Mutations in a minibinder against a Limosilactobacillus DEAD/DEAH box helicase

The target is a DEAD/DEAH box helicase from Limosilactobacillus.

Target sequence: MYQLRDYQQETVDNIYKSIRQGHHSIMVQQPPRTGKTVIMADIARRATAKGNRIIFIVHRQEIVEQVIKTFKNNDVDMNLAQIGMVQTFTRHIDKLKPPAIIFVDEAHHALAETYRRILDGFPKAYKLLFTATPYRLNGKGFTDVADDLITGKSVPWLIKHSFLAPVDYYAPSQIDISKLRTKSTGDFSCLLYTS

Starting binder sequence: DEMKEIKKILAKKMKDVIEAMVGKVTAGKLLGLLNDVVGEVIDEYGVEDETDADNVMSLLEDAVDAGEENDEAMAKKLIKIVEKALA

Computed backbone of the complex, before any changes:
């Protein structure tokens, strides 16, 4: 079982706080490679330990086996976990057992009808929507799928505290992070970034 | 072989939907319609291994933001993805 780093535990605590405040569909922003799956595994472990079912939606087939391994290593009751591709689950939604929690990885896709059918198909389930790029919901789409936003530590903060290496973060496909941070972390709405 | 012929049929049906829906739907709605077409082909031909269909849909989802309109430029991009992935 993995132990959460302090910033991961803070994210878990903020998720539970948001649930206690009455939120039902929570967007969680985390930079890439910051251990999102370990956070979700901790929540899934606690939920399945209480006999609650979960659904975990992945976007890419190669991620399915990684998530299964991480969940097993975190003592998730795999008999209560339904992990799979969004497209497969949507085509076979009648075979899904109703969950208490739906986890969505790369949730910037969540406006797509394939995702919405699953999310809307289980209205009693809590939705935990994880993405590095919440602004890809076109600025307005975020509020169509989530009723709270939890932001993780910034990339500069993680580098300063040695959780990320400075050299490895500048991938060629990265969007202008300075522009994103100005809009996603200030008093200006992070929901209104357009480009 | 039989699977290669099924892929040709799927590719044609997906391309027809993409073209028919130019200017009529968002990309997010289009993805739902395309996944419905995949489901119809899987059911009609008894396809047991859905991996190739799931991979095509994943590539299409990566290519768009769900709120974008399906304009001609997007349709052309998505058709190329379908042709390459189901070749």
């Amino acid at each position: 079982m993995y132990q959460l780093r302090d910033y991961q535990q803070e994210t878990v605590d903020n998720i539970y706080k948001s649930i206690r405040q009455g939120h039902h569909s929570i967007m969680v922003q985390q930079p890439p490679r910051t251990g999102k799956t370990v956070i979700m595994a901790d929540i899934a472990r606690r939920a399945t330990a209480k006999g609650n079912r979960i659904i975990f939606i992945v976007h890419r087939q190669e991620i399915v086996e990684q998530v299964i391994k991480t969940f097993k290593n975190n003592d998730v009751d795999m008999n209560l976990a339904q992990i799979g591709m969004v497209q497969t689950f949507t085509r076979h939604i009648d075979k899904l057992k109703p969950p208490a929690i739906i986890f969505v990885d790369e949730a910037h896709h969540a406006l797509a009808e394939t995702y919405r059918r699953i999310l809307d198909g289980f209205p009693k389930a809590y939705k935990l929507l994880f993405t590095a790029t919440p602004y890809r919901l076109n600025g307005k789409g975020f509020t169509d799928v989530a009723d709270d936003l939890i932001t993780g530590k910034s990339v500069p903060w993680l580098i300063k505290h040695s959780f990320l290496a400075p050299v490895d973060y500048y991938a060629p496909s990265q969007i202008d992070i300075s522009k994103l941070r100005t809009k996603s972390t200030g008093d200006f709405s992070c929901l209104l970034y357009t480009s | 072989d039989e699977m290669k012929e099924i892929k040709k049929i799927l590719a044609k049906k997906m391309k027809d939907v993409i073209e028919a829906m130019v200017g009529k739907v968002t990309a997010g709605k289009l993805l739902g319609l395309l996944n419905d077409v995949v489901g119809e082909v899987i059911d009609e031909y008894g396809v047991e291994d859905e991996t190739d269909a799931d991979n095509v849909m994943s590539l299409l989802e990566d290519a768009v933001d769900a709120g974008e309109e399906n304009d001609e430029a997007m349709a052309k991009k998505l058709i190329k993805i379908v042709e390459k992935a189901l070749a």

All structures and effects described here come from comparing computed predictions, and none is measured.

The first mutant carries L59->D in helix 3 of the binder, where the leucine has no steady contact with the target. This mutation improves predicted affinity over the starting design. The aspartate forms a salt bridge with target R60, and binder S58 now packs against the same arginine. Pairing with that positive charge probably explains the gain, and the mutant becomes the baseline, the design on which further mutations are made.

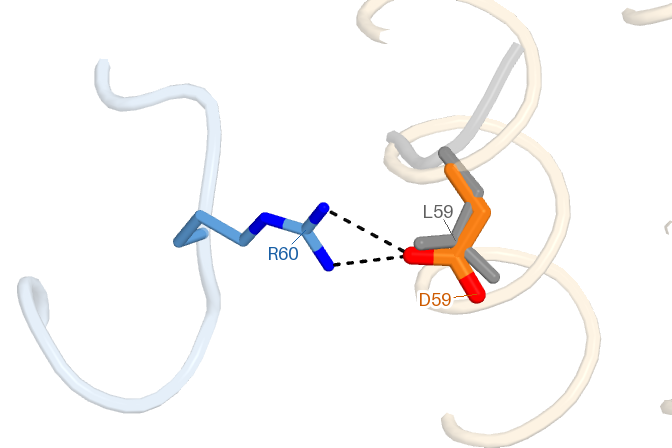
L59->D is shown with target R60, with the old side chain gray, the new one orange and the target residue blue. Throughout, dashed lines are the polar contacts of just the one model drawn; a bond that most other predictions lack is treated as absent in the text.

V38->I enlarges a helix 2 valine that rests against target R91. Predicted binding is essentially unaffected, and the baseline stays. Isoleucine meets the same arginine, so its extra methyl group seems to add little.

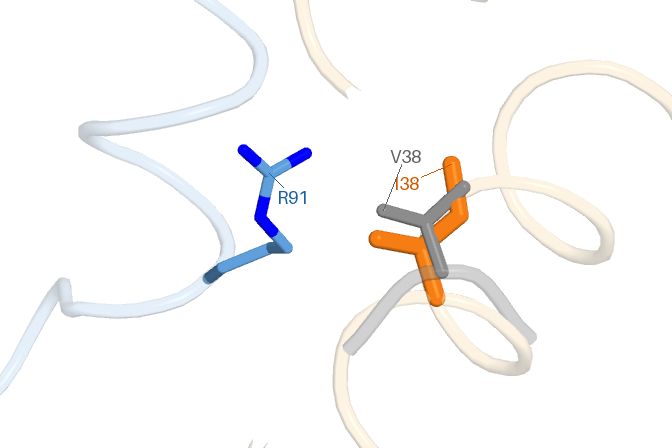
V38->I is shown with target R91.

E2->I/G32->L/E61->Y alters all three helices. Binder E2 has no steady partner, G32 grazes target E113, T114 and R117, and E61 hydrogen-bonds to target H109 and Y115. The combination is predicted to be strongly favorable for binding and becomes the baseline. In a shifted pose, L32 packs against the residues that glycine only grazed, while Y61 lies against target H59 and V86. Both plausibly bury more surface, though the gain cannot be assigned to any one mutation.

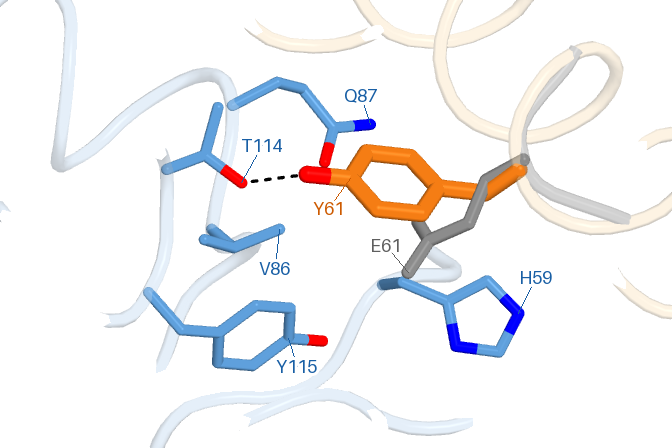
E61->Y is shown with target H59, V86, Q87, T114 and Y115, with the old binder laid onto the new pose.

S58->V replaces a helix 3 serine that hydrogen-bonds to target Q87 and the backbone of target H59, and also contacts target R60. The binder bearing it is predicted to engage the target far less tightly than the baseline does. Valine only brushes these residues, and the salt bridge from binder D59 to target R60 disappears. The site probably needs a small hydroxyl side chain, whose hydrogen bonds a branched hydrocarbon cannot replace.

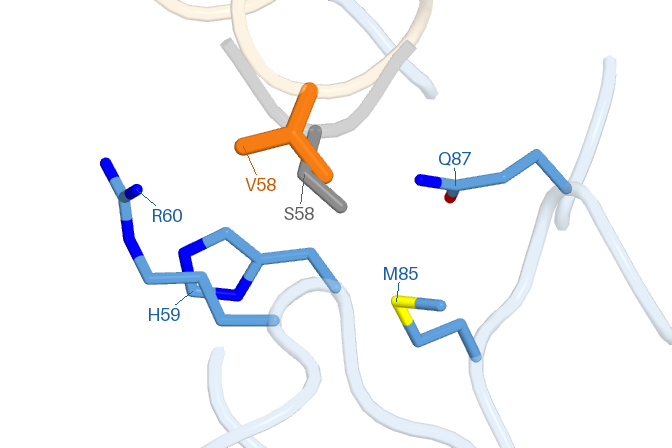
S58->V is shown with target H59, R60, M85 and Q87.

In A27->M/V38->I/N55->K/N70->L, only the valine starts with a steady partner, target R91. With these mutations, the binder is expected to bind more tightly, and all are carried into the baseline. The pose shifts, I38 stays against R91, and binder A66 settles against target L111 and A112. M27 and L70 make no steady contact, while K55 sits near the like charge of target R60. Since V38->I alone was neutral on an earlier baseline, the mutated residues' contacts do not readily explain the gain.

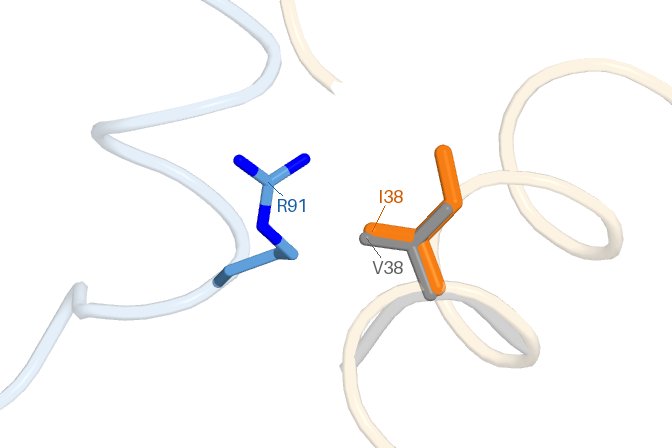
V38->I is shown beside target R91.

K29->Y/I38->V/D54->E/K55->L spans helices 2 and 3. Binder K29 contacts target E113, I38 rests on target R91, and K55 lies near target R60. Binder D54 touches target M85 and Q87, hydrogen-bonds to T88 and forms a salt bridge with R91. The predicted outcome against the baseline is a large loss. Y29 and E54 keep most of the old contacts and L55 has none, but V38 scarcely reaches R91, and binder D36 and I42 lose their hold on target R117 and R91, respectively. A poorer fit around R91 may contribute.

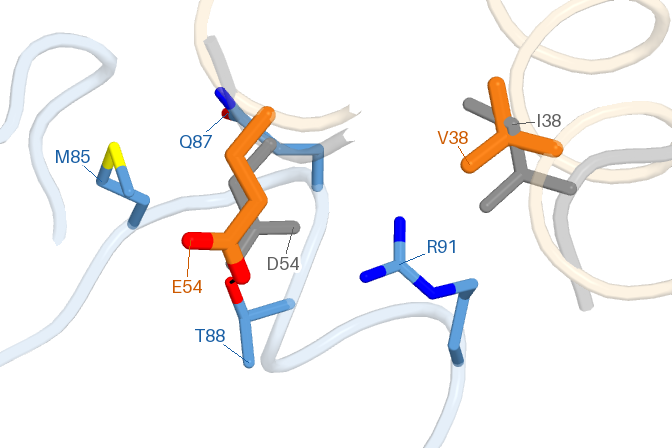
D54->E and I38->V are shown with target M85, Q87, T88 and R91.

L32->F puts an aromatic ring where the helix 2 leucine nestles against target E113, T114 and R117. The mutation weakens predicted affinity. Phenylalanine touches the same residues, but the salt bridge from binder D36 to target R117 is lost, and binder K29 trades its backbone hydrogen bond and packing with target E113 for a salt bridge. The ring may be too bulky to leave its neighbors undisturbed.

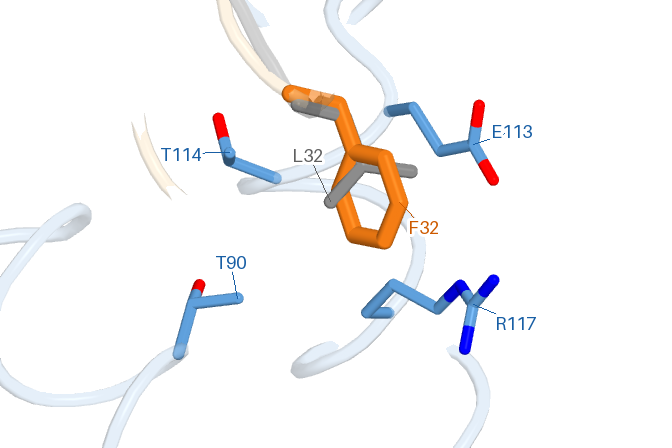
L32->F is shown with target T90, E113, T114 and R117.

N35->D/D36->N/D54->E/A66->L changes N35, which hydrogen-bonds to target R91 and the Q87 backbone, along with the aspartates paired with target R117 and R91 and the loop alanine against target L111 and A112. Predicted binding suffers greatly. No reliable pose emerges, so new contacts cannot be read. One possible cause is that aspartate at 35 lacks the amide's hydrogen-bond donor.

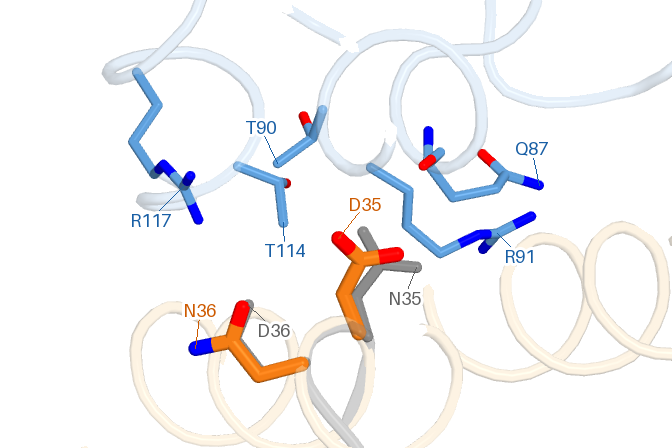
N35->D and D36->N are laid onto the baseline pose beside target Q87, T90, R91, T114 and R117.

D62->A replaces a helix 3 aspartate that hydrogen-bonds to target H59 and forms a salt bridge with target R60. It is computed to be strongly unfavorable for binding. Alanine makes no steady contact, and although binder Y61 picks up target Q87, H108 and L111, these apparently cannot make up for the missing carboxylate.

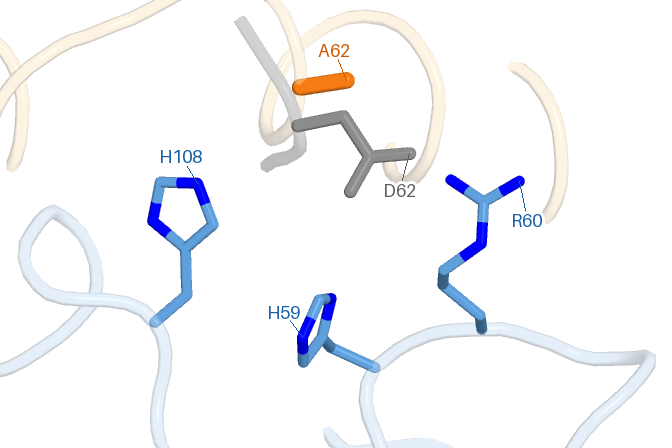
D62->A is shown with target H59, R60 and H108.

In N35->D/D54->Q/S58->D/Y61->I, binder N35, D54 and S58 all start in contact with target Q87. Y61 by now lies against target H59, V86, H109 and Y115 and hydrogen-bonds to T114. This mutant is modelled as engaging the target much less tightly than the baseline. It adopts another pose, with D35, Q54 and I61 against target Y135 and D58 against target S154 and P156, suggesting that it no longer complements the original site.

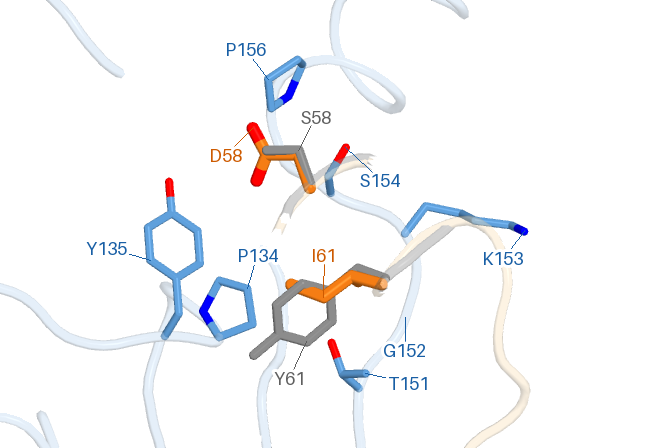
Y61->I and S58->D are shown with target P134, Y135, T151, G152, K153, S154 and P156, with the old binder laid onto the new pose.

K29->V/L32->Q/D54->S/A66->F replaces the lysine and leucine against target E113, the aspartate paired with target R91 and the alanine against target L111 and A112. With these mutations, the binder is expected to bind far less tightly. Its placement is uncertain, so lost charge at 54, added polarity at 32 and bulk at 66 remain only candidate causes.

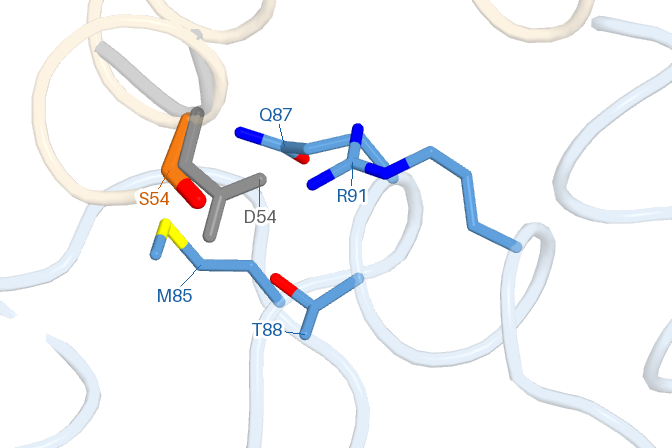
D54->S is laid onto the baseline pose beside target M85, Q87, T88 and R91.

I42->N puts an amide in place of a helix 2 isoleucine that leans on target R91. Relative to the baseline, the computed result is a large loss in binding. The pose changes, and N42 finds no steady partner. Nonpolar packing against the arginine's long side chain probably helps seat the binder.

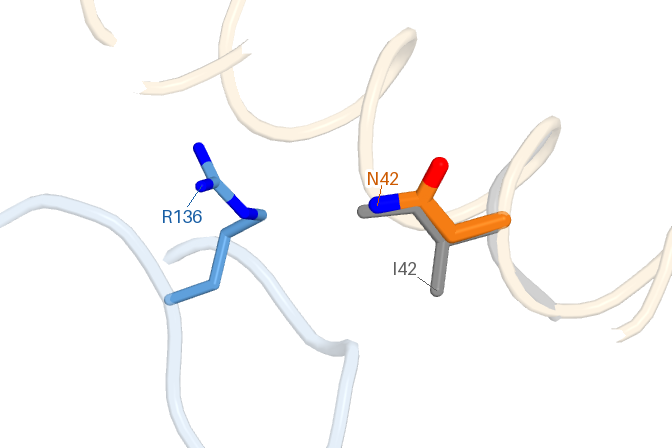
I42->N is shown with target R136, with the old binder laid onto the new pose.

N35->L exchanges the helix 2 amide bonded to target Q87 and R91 for a hydrocarbon of similar size. This sharply weakens predicted affinity, and no dependable pose is found. Because size changes little, the loss of hydrogen bonding is the likely reason.

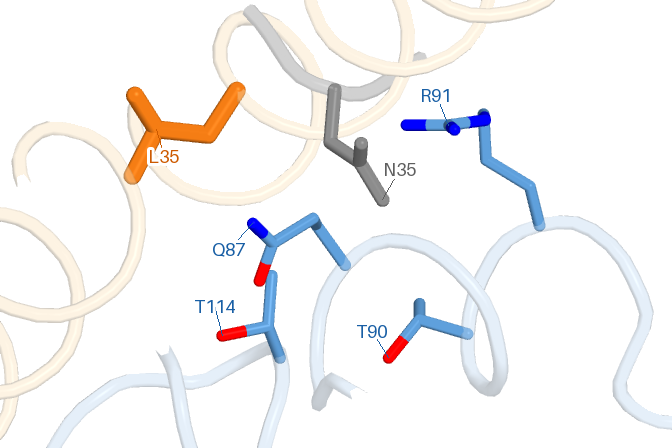
N35->L is laid onto the baseline pose beside target Q87, T90, R91 and T114.

K55->H replaces the helix 3 lysine near target R60. Modelled binding is about the same, and the baseline keeps lysine. Histidine removes the pairing of like charges but makes no steady contact, which suggests that the repulsion costs little.

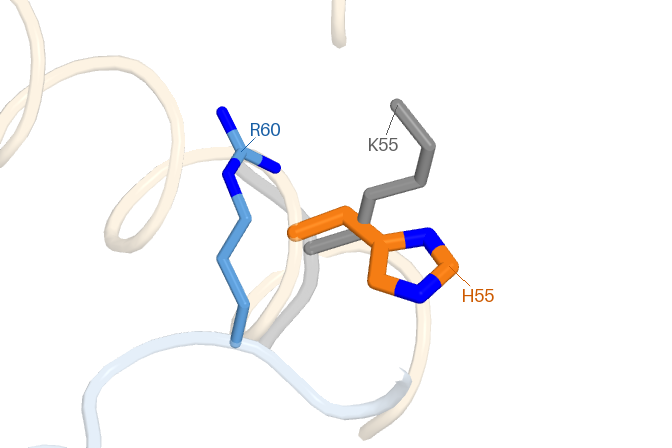
K55->H is shown with target R60.

D65->E lengthens an acidic loop residue that has no steady target contact in the baseline. The mutation is predicted to be roughly neutral for binding and is not kept. Glutamate also finds no partner, so the extra reach appears to be of no use.

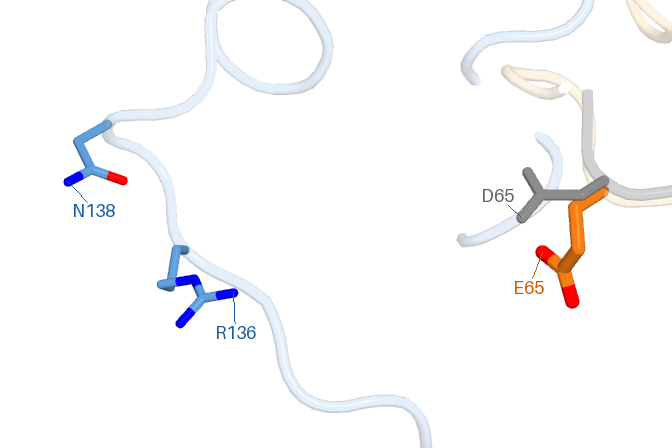
D65->E is shown with target R136 and N138.

L31->V/D36->V/D62->H/A66->M alters a leucine that skims target T114, the aspartates paired with target R117 and R60, and the alanine beside target L111 and A112. The resulting binder is predicted to hold the target far less tightly than the baseline does. It cannot be placed with confidence. Losing the carboxylate at 62 would fit the result for D62->A, but the other mutations may contribute.

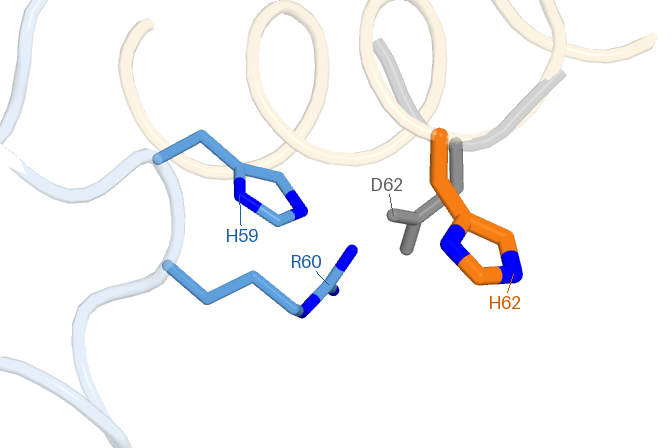
D62->H is laid onto the baseline pose beside target H59 and R60.

E50->R/K55->E/V64->P reverses two charges and puts proline in a loop. Binder E50 forms a salt bridge with target R91 and a hydrogen bond with target H92, K55 lies near target R60, and V64 has no steady partner. With this set, binding is expected to be much weaker. In a different pose, R50 lies against target Y135, E55 brushes target S154 and P156, and P64 has no steady contact. Repulsion between R50 and target R91 could disfavor the original pose.

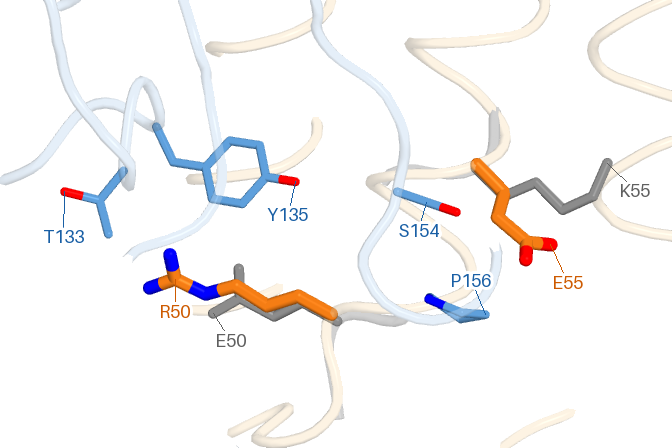
E50->R and K55->E are shown with target T133, Y135, S154 and P156, with the old binder laid onto the new pose.

In K4->E/K29->E/N35->A/E44->D, binder K4 and E44 start without steady contacts, K29 touches target E113, and N35 bonds to target Q87 and R91. The predicted binding outcome, compared with the baseline, is a large loss. No trustworthy pose results. Removing the amide at 35 and placing an acid beside target E113 are both plausible causes.

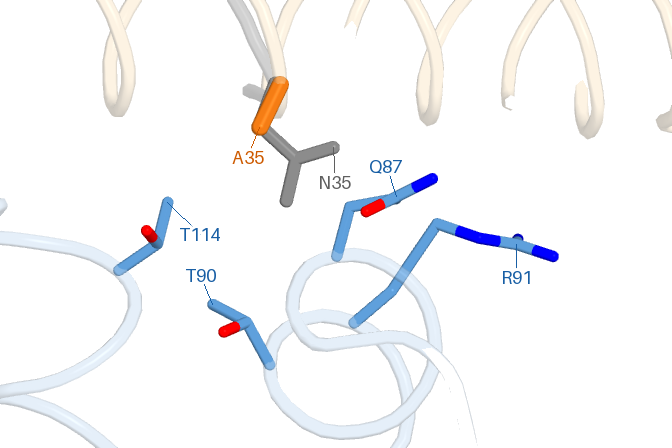
N35->A is shown with target Q87, T90, R91 and T114.

The best design overall carries E2->I/A27->M/G32->L/V38->I/N55->K/L59->D/E61->Y/N70->L. Its interface is confidently modelled, and its predicted binding is far better than that of the starting design.

Final binder sequence: DIMKEIKKILAKKMKDVIEAMVGKVTMGKLLLLLNDVIGEVIDEYGVEDETDADKVMSDLYDAVDAGEELDEAMAKKLIKIVEKALA

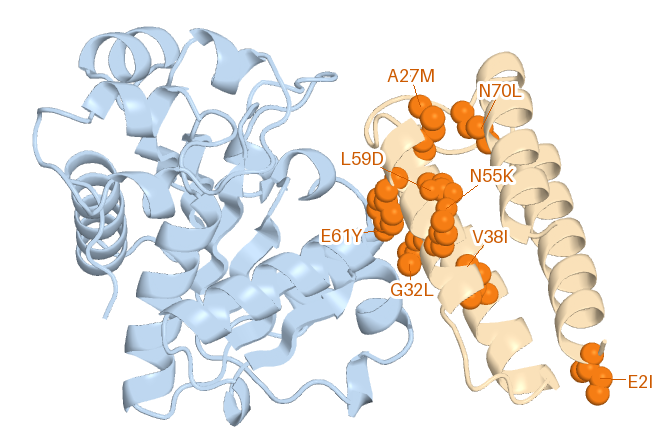
The final complex is shown with the target pale blue, the binder pale orange and the side chains that differ from the start as orange spheres.

The predictions favor a binder that meets this target's arginines with acids and nonpolar packing. Single mutations support aspartates at binder positions 59 and 62 facing target R60, and isoleucine at 42 against target R91. They also favor compact hydrogen-bonding side chains, with asparagine at 35 for target Q87 and R91 and serine at 58 for target H59 and Q87. At 32, leucine suits the target patch of E113, T114 and R117 better than phenylalanine does.

Combined mutations give less direct support to tyrosine at 61, alanine at 66, aspartate at 36 facing target R117, and the binder acids E50 and D54 around target R91. There is some freedom at 38 (valine or isoleucine), 55 (lysine or histidine) and 65 (either acid). The predictions argue against hydrocarbon side chains at 35 or 58, a polar amide at 42, removal of the acid at 62, and changing several of the polar contacts around target Q87 and R91 at once.